# Fitting a nanobody to a helical site on a TraD family protein

How can a binder cover exposed leucine and isoleucine side chains when charged lysine, arginine, aspartate and glutamate lie right beside them? Nonpolar groups benefit from burial, while charges need water or a polar partner. A largely helical site on a conjugal transfer TraD family protein from Gammaproteobacteria poses this problem for a nanobody (VHH).

Target sequence: MSKQGDVLEGNDKSRKPRSEKTIKQKIASAQMRLNRLKTKEKSLSKSAETRLKIILGAEVAKAVGCKVEDVDKEFVLGILIHFKNLGADDKARFKLRGKRFLDELIGRQ

Starting nanobody sequence: QLQLVESGGGLVQAGGSMRLSCAASRNTSIDLVGWHRQAPGKQRELVAKIIGRSTDYADSVKGRFTISRDNTKNTVYLQMNSLKVEDTAVYYCAAFDFGTMQAYWGQGTQVTVSS

The two are predicted to dock like this:
Amino acid sequence: MSKQGDVLEGNDKSRKPRSEKTIKQKIASAQMRLNRLKTKEKSLSKSAETRLKIILGAEVAKAVGCKVEDVDKEFVLGILIHFKNLGADDKARFKLRGKRFLDELIGRQ
Amino acid sequence: QLQLVESGGGLVQAGGSMRLSCAASRNTSIDLVGWHRQAPGKQRELVAKIIGRSTDYADSVKGRFTISRDNTKNTVYLQMNSLKVEDTAVYYCAAFDFGTMQAYWGQGTQVTVSS
Repeated sequence: MSKQGDVLEGNDKSRKPRSEKTIKQKIASAQMRLNRLKTKEKSLSKSAETRLKIILGAEVAKAVGCKVEDVDKEFVLGILIHFKNLGADDKARFKLRGKRFLDELIGRQ
Repeated sequence: QLQLVESGGGLVQAGGSMRLSCAASRNTSIDLVGWHRQAPGKQRELVAKIIGRSTDYADSVKGRFTISRDNTKNTVYLQMNSLKVEDTAVYYCAAFDFGTMQAYWGQGTQVTVSS
């Protein structure tokens, strides 16, 4: 933020005592700071969500073995929709395959 | 270049507890992170990993070690309880960055469990 510009009124340098802020000025300043913090909080939350989506996309692409732009989305989504309600035993078997895949990725040097 | 810095190792008596930390040097999202250990004369082994909210452990540490993460600090932890002399090793954190398709390793931190 280029601020301050300090295209201030010239010549205030001659004043020695700083005036104290009024209670209204203190309230306004605190409210501005609160608004900035709320905006930052919302931006950080959205940024974190976007990052999770990007990571998930990269994880899927790695698992299917191609670049993200080359993923056959109709095929991948069709598989996920077809199998989304697997029984507990079948789900456990597929999770074991995923576990092995991840173990290999994190064990590389 | 993602760099991982381990900390928290040291000397502890058997039965004691210790927490290791693995901090990322950049603001990267740590999704797949593992803790490995290597005792003298032995092969390096994966003892715990975390991906998203899922965790997994080697049988030798299950129930005693807990991996967790704090996304606000870009840090992953390994809480080690009920430590045994057999847990003595250099502990390494590793992360796989799916954006770069590369694994990154920390320098290692020594954990010594005395009887």

All structures and changes in binding described here are computed predictions, with no laboratory measurement behind them. Each variant is compared with the working design, the highest-ranked sequence up to that point. Residues are numbered sequentially along each chain, rather than by an antibody convention.

## CDR2 and CDR3 along the target helices

Q: What happens with K49I, in the binder's CDR2?

A: The variant ranks far lower. Binder K49 lies against target L102 and D103 and forms a salt bridge with D103, although it also sits near the positive target K99. With isoleucine, no reliable complex is predicted. The salt bridge is probably worth more than any relief from repulsion.

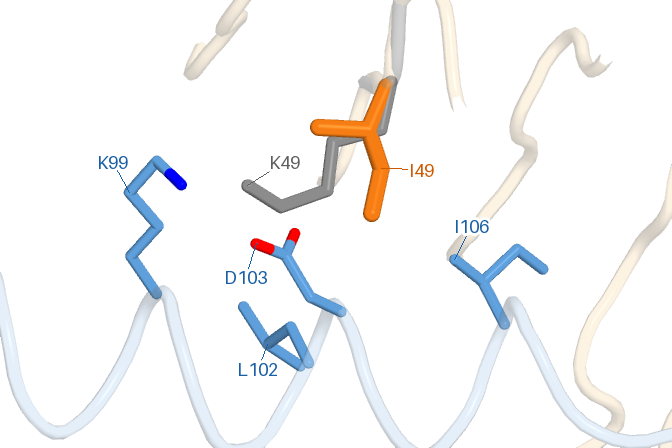
Binder K49I, laid onto the earlier design's pose, with the old side chain in gray, the new one in orange and target K99, L102, D103 and I106 in blue. Only one of the repeated predictions is pictured each time, with dashes for its possible hydrogen bonds; the discussion ignores those that don't recur across predictions.

Q: How do G99T and A103S fare together in CDR3?

A: The calculation favors the pair, and both enter the working design. Binder G99 has no consistent partner, whereas T99 grazes target I54 and A58. Binder S103, like the alanine before it, only brushes target L105 and R108. Threonine may restrain the loop and serine offers a hydroxyl, but neither substitution can be credited alone.

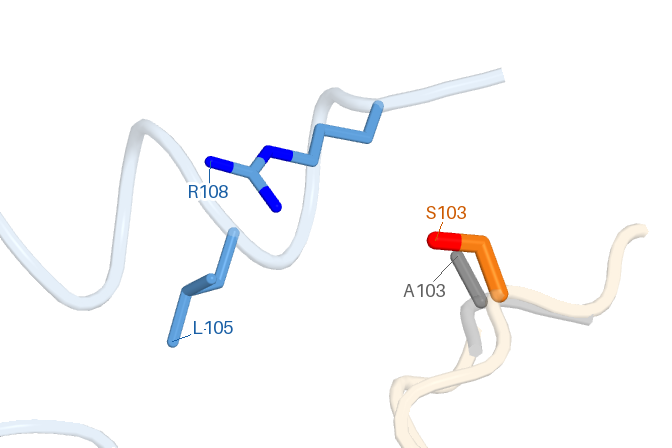
Binder A103S beside target L105 and R108.

Q: Where does A94L, at the start of CDR3, rank?

A: It falls far below the working design. The methyl group of binder A94 rests on target I106, and the leucine variant cannot be placed with confidence. Leucine is also nonpolar, so lack of room is the likely problem.

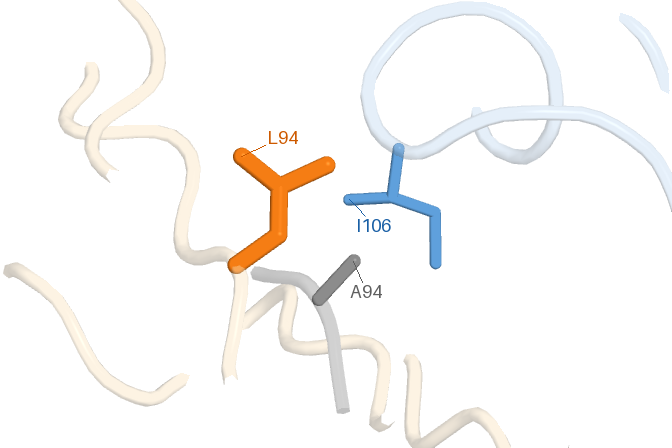
Binder A94L with target I106.

Q: What is the effect of D31E in CDR1?

A: This variant ranks lower. Either acid touches target I55 and sits near the negative target E59. Elsewhere, binder K49 loses contact with target L102, and binder D56 is no longer close to target D103. The longer side chain may nudge the binder out of position while leaving the local repulsion unresolved.

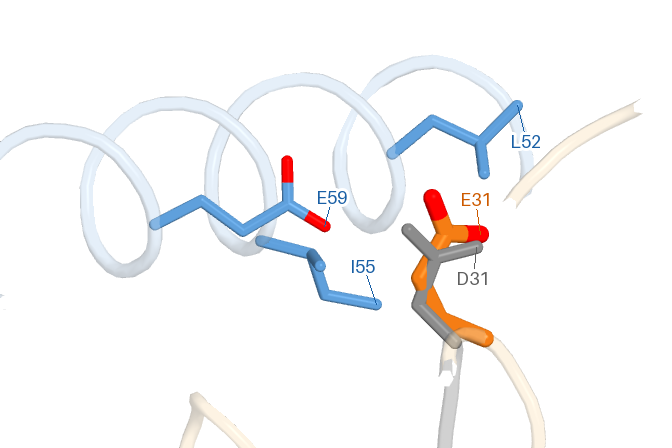
Binder D31E near target L52, I55 and E59.

## The CDR3 loop and its base

Q: How does the calculation treat F98P in CDR3?

A: It strongly disfavors the substitution. Binder F98 spans two helical segments, reaching target A58, E59 and K62 on one and L105 on the other. The proline variant has no dependable binding geometry. Removing the broad ring and constraining the backbone could both contribute.

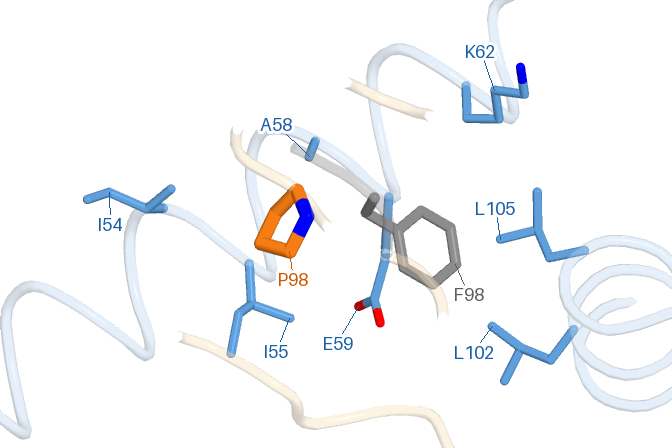
Binder F98P amid target I54, I55, A58, E59, K62, L102 and L105.

Q: What follows from A95T, near the base of CDR3?

A: The design ranks lower. Both alanine and threonine make only glancing contact with target I106, and binder F96 gains a contact with target K62. These contacts do not explain the decline.

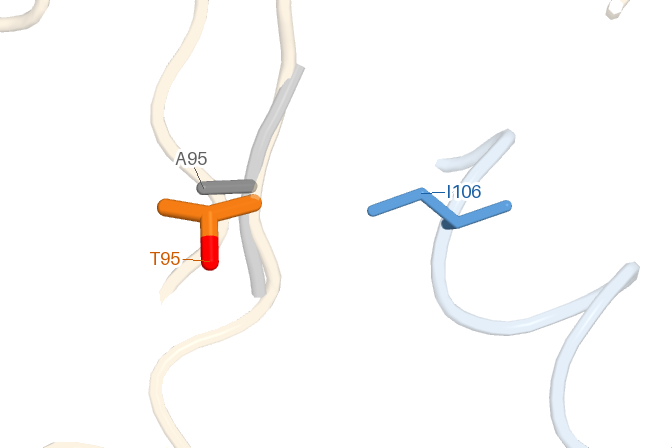
Binder A95T next to target I106.

Q: What happens when A94V and F96T are combined in CDR3?

A: The combination ranks far lower. In the working design, binder A94 and F96 cover target I106 and L105, respectively, while the variant's placement is uncertain. Crowding by valine would agree with the A94L result, but exchanging an aromatic ring for a small polar group could matter just as much.

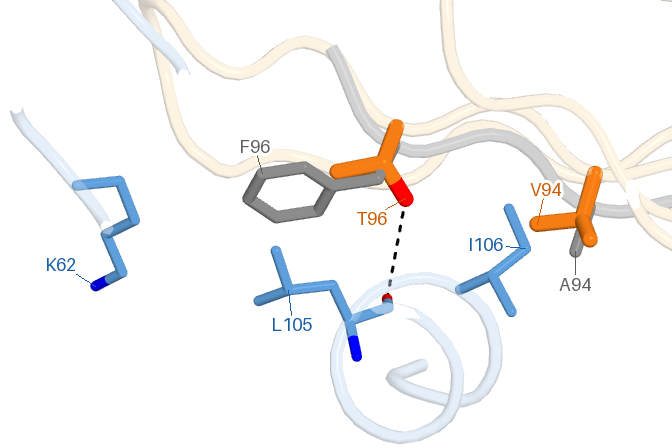
Binder A94V and F96T with target K62, L105 and I106.

## The CDR1 and CDR2 surface

Q: How does L32V in CDR1 compare with the working design?

A: It is heavily disfavored. Binder L32 touches both L102 and I106 on the target, and valine yields no convincing complex. Being shorter and branched closer to the backbone, valine may be unable to reach across this nonpolar patch.

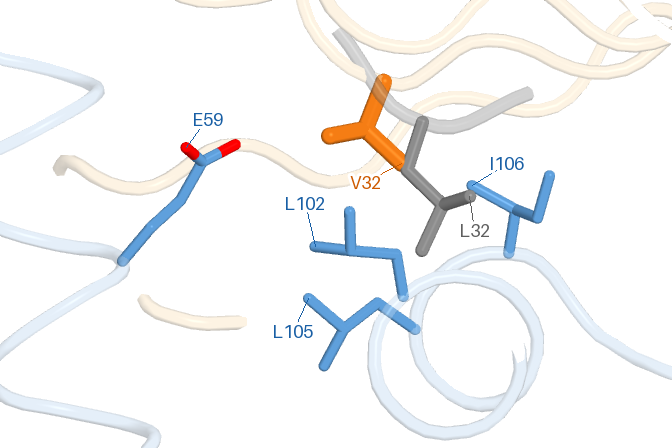
Binder L32V facing target E59, L102, L105 and I106.

Q: Where does a variant with D31M in CDR1 and I51F in CDR2 rank?

A: It ranks much lower. Beforehand, binder D31 meets target I55 near E59, and binder I51 rests against target L102. Afterward, the predicted arrangement is unreliable. Methionine would remove the repulsion from target E59, but any benefit is apparently outweighed by a poorer fit at one or both positions.

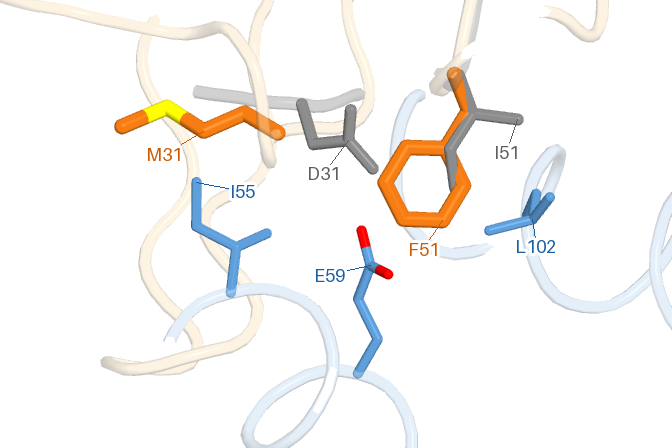
Binder D31M and I51F, laid onto the earlier design's pose, with target I55, E59 and L102.

Q: What does D56W do in CDR2?

A: The calculation strongly disfavors it. Binder D56 lies against target K99 and forms a salt bridge with it, despite the nearby negative target D103. The tryptophan variant finds no well-defined position on the target. Lost charge pairing, added bulk or both may be responsible.

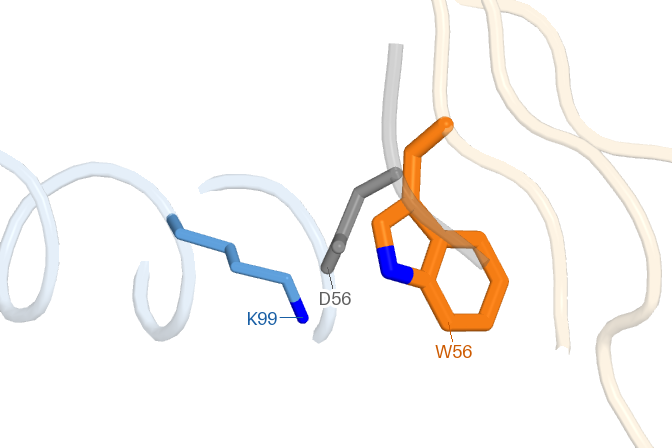
Binder D56W beside target K99.

Q: How does G34P in CDR1 fare?

A: The ranking drops steeply. Binder G34 only skims target I106, yet proline leaves the complex unresolved. So faint a contact does not account for the result. Glycine may instead provide space or a backbone shape that proline cannot match.

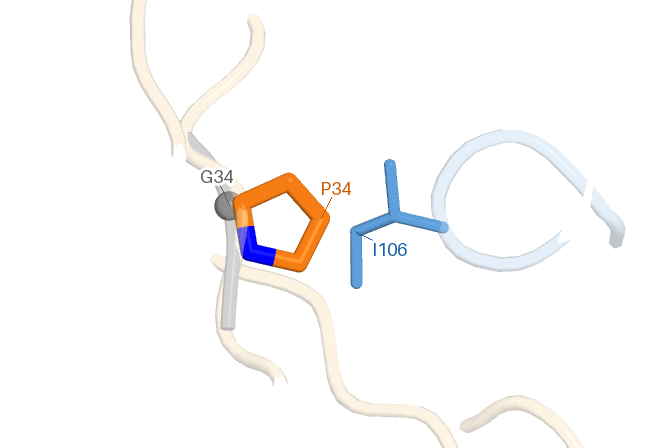
Binder G34P, laid onto the earlier design's pose, near target I106.

Q: What is the outcome of V33W, also in CDR1?

A: It ranks higher, and W33 joins the working design. Tryptophan, like valine, has only marginal contact with target I106, while binder W105 loses its contact with target Q109. Nothing here explains the gain. The ring might support the surrounding loops from within the binder, though that is conjecture.

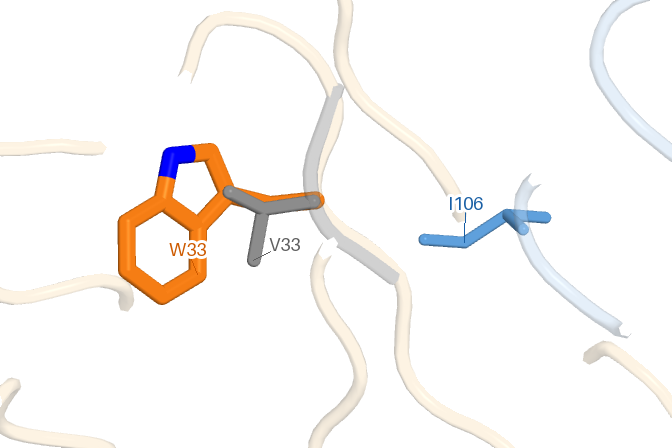
Binder V33W with target I106.

## Side chains across the three loops

Q: What happens when W33L in CDR1 accompanies F98Y in CDR3?

A: The pair is strongly disfavored. Binder W33 hardly reaches target I106, whereas binder F98 fits against target A58, E59, K62 and L105. No trustworthy complex emerges for the variant. Tyrosine's hydroxyl may be hard to accommodate, but the previously favored tryptophan is also gone, so the cause remains open.

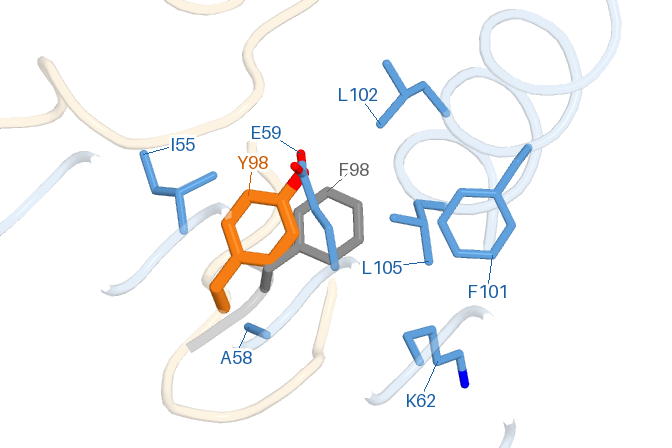
Binder F98Y among target I55, A58, E59, K62, F101, L102 and L105.

Q: How does I51L in CDR2 rank?

A: It comes out below the working design. Leucine keeps the contact with target L102, and binder K49 is no longer near the like charge of target K99. Neither observation explains a penalty, although the different branching may fit less snugly.

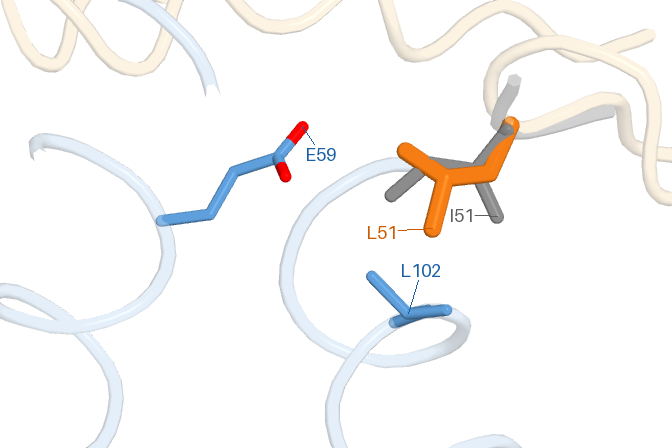
Binder I51L near target E59 and L102.

Q: What does the calculation make of F98I in CDR3?

A: The substitution is disfavored. Isoleucine retains the contacts with target A58, E59 and K62 but misses L105. Binder L32 switches from target L102 to L105, and binder F96 picks up target I106 and R108. These adjustments apparently fail to replace a ring that reaches both helical segments.

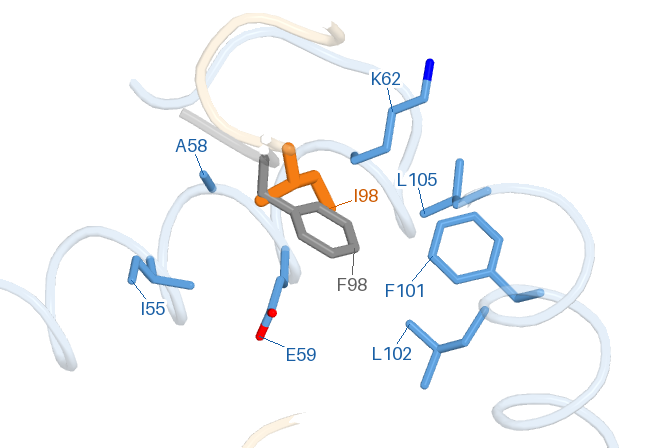
Binder F98I with target I55, A58, E59, K62, F101, L102 and L105.

Q: How do I51F in CDR2 and F98I in CDR3 fare together?

A: They rank far lower. Binder F51 keeps target L102 and adds E59, while binder I98 holds target E59 and L105 but loses A58 and K62. Binder F96 gains target I106 and R108, and binder T99 settles against target A58. Meanwhile, binder D31 loses its packing with target I55, binder D56 loses its packing with target K99, and binder K49 is no longer near that lysine. The drop exceeds that of F98I alone, suggesting that the bulky F51 further disturbs the fit.

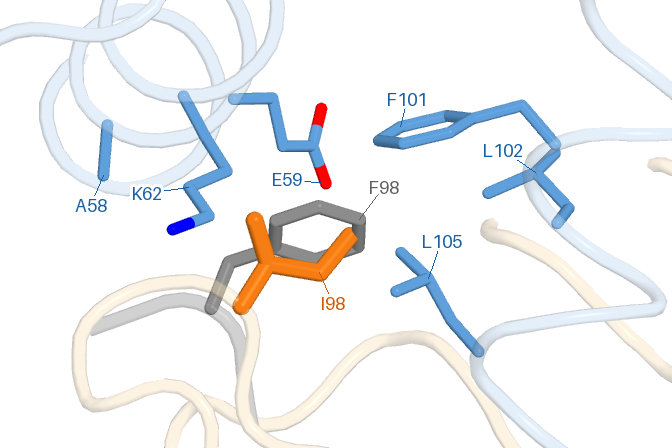
The binder's F98I substitution with target A58, E59, K62, F101, L102 and L105.

## Around the target's loops

Q: What is the effect of M101R in CDR3?

A: The variant ranks higher and becomes the working design. Arginine preserves methionine's contact with target K62 and adds a hydrogen bond to the backbone of target C66. Its long stem and hydrogen-donating tip plausibly suit a spot where a helix gives way to a loop with accessible backbone.

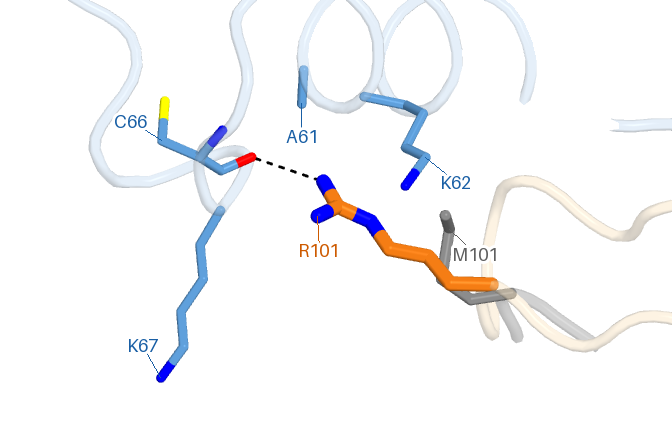
Binder M101R beside target A61, K62, C66 and K67.

Q: Where does I51L in CDR2 with S103D in CDR3 rank?

A: It lands far below the working design. There, binder I51 touches target L102, and binder S103 now hydrogen-bonds to the backbone of target R108. The variant has no reliably predicted orientation. Since I51L alone carries a smaller penalty in an earlier design, aspartate probably adds to the loss, perhaps by placing a charge where a neutral hydroxyl fits.

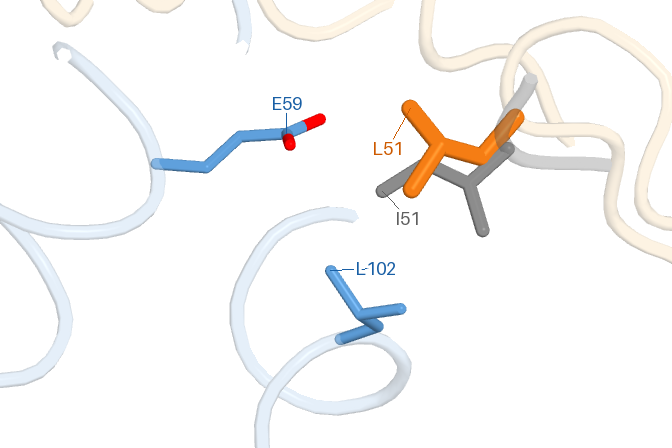
The binder's I51L substitution with target E59 and L102.

## The whole interface

The best design overall carries V33W, G99T, M101R and A103S. It ranks far above the starting nanobody, and its interface is predicted with confidence.

Final nanobody sequence: QLQLVESGGGLVQAGGSMRLSCAASRNTSIDLWGWHRQAPGKQRELVAKIIGRSTDYADSVKGRFTISRDNTKNTVYLQMNSLKVEDTAVYYCAAFDFTTRQSYWGQGTQVTVSS

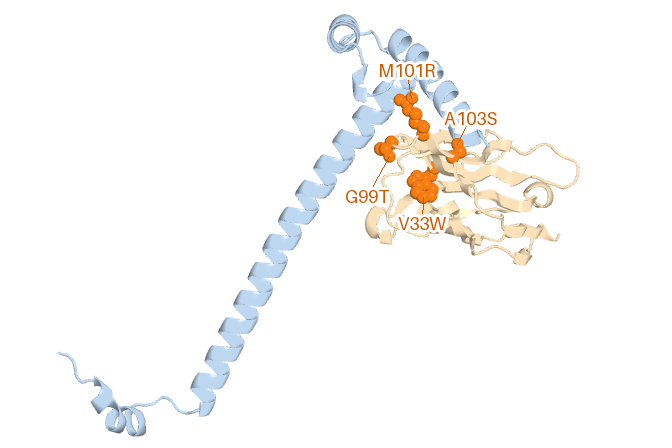
The whole final complex, with the target in pale blue, the binder in pale orange and side chains that differ from the start as orange spheres.

The predictions favor closely fitted nonpolar cover for target L102, L105 and I106. On the binder, this means leucine at 32, isoleucine at 51, a small alanine at 94 and phenylalanine at 98, whose ring also reaches the helix bearing target A58, E59 and K62. Binder F96, H36 and L46 add to this cover, though none is tested alone.

Around that patch, the favored binder offers specific polar partners. Its K49 pairs with target D103, and its D56 stays against target K99, although their earlier salt bridge is absent from the final model. Binder R101 hydrogen-bonds to the backbone of target C66, while binder S103 and W105 do so with the backbone of target R108. Binder T99 and S103 are supported only as a pair, and W33 is favored for reasons the contacts leave unclear.

The calculation argues against swapping binder K49 or D56 for the hydrophobic residues tried, enlarging A94 or A95, lengthening D31, shortening L32, reshaping I51, or placing proline at 34 or 98. For predicted binding at this site, a side chain needs suitable reach and shape as well as suitable chemistry.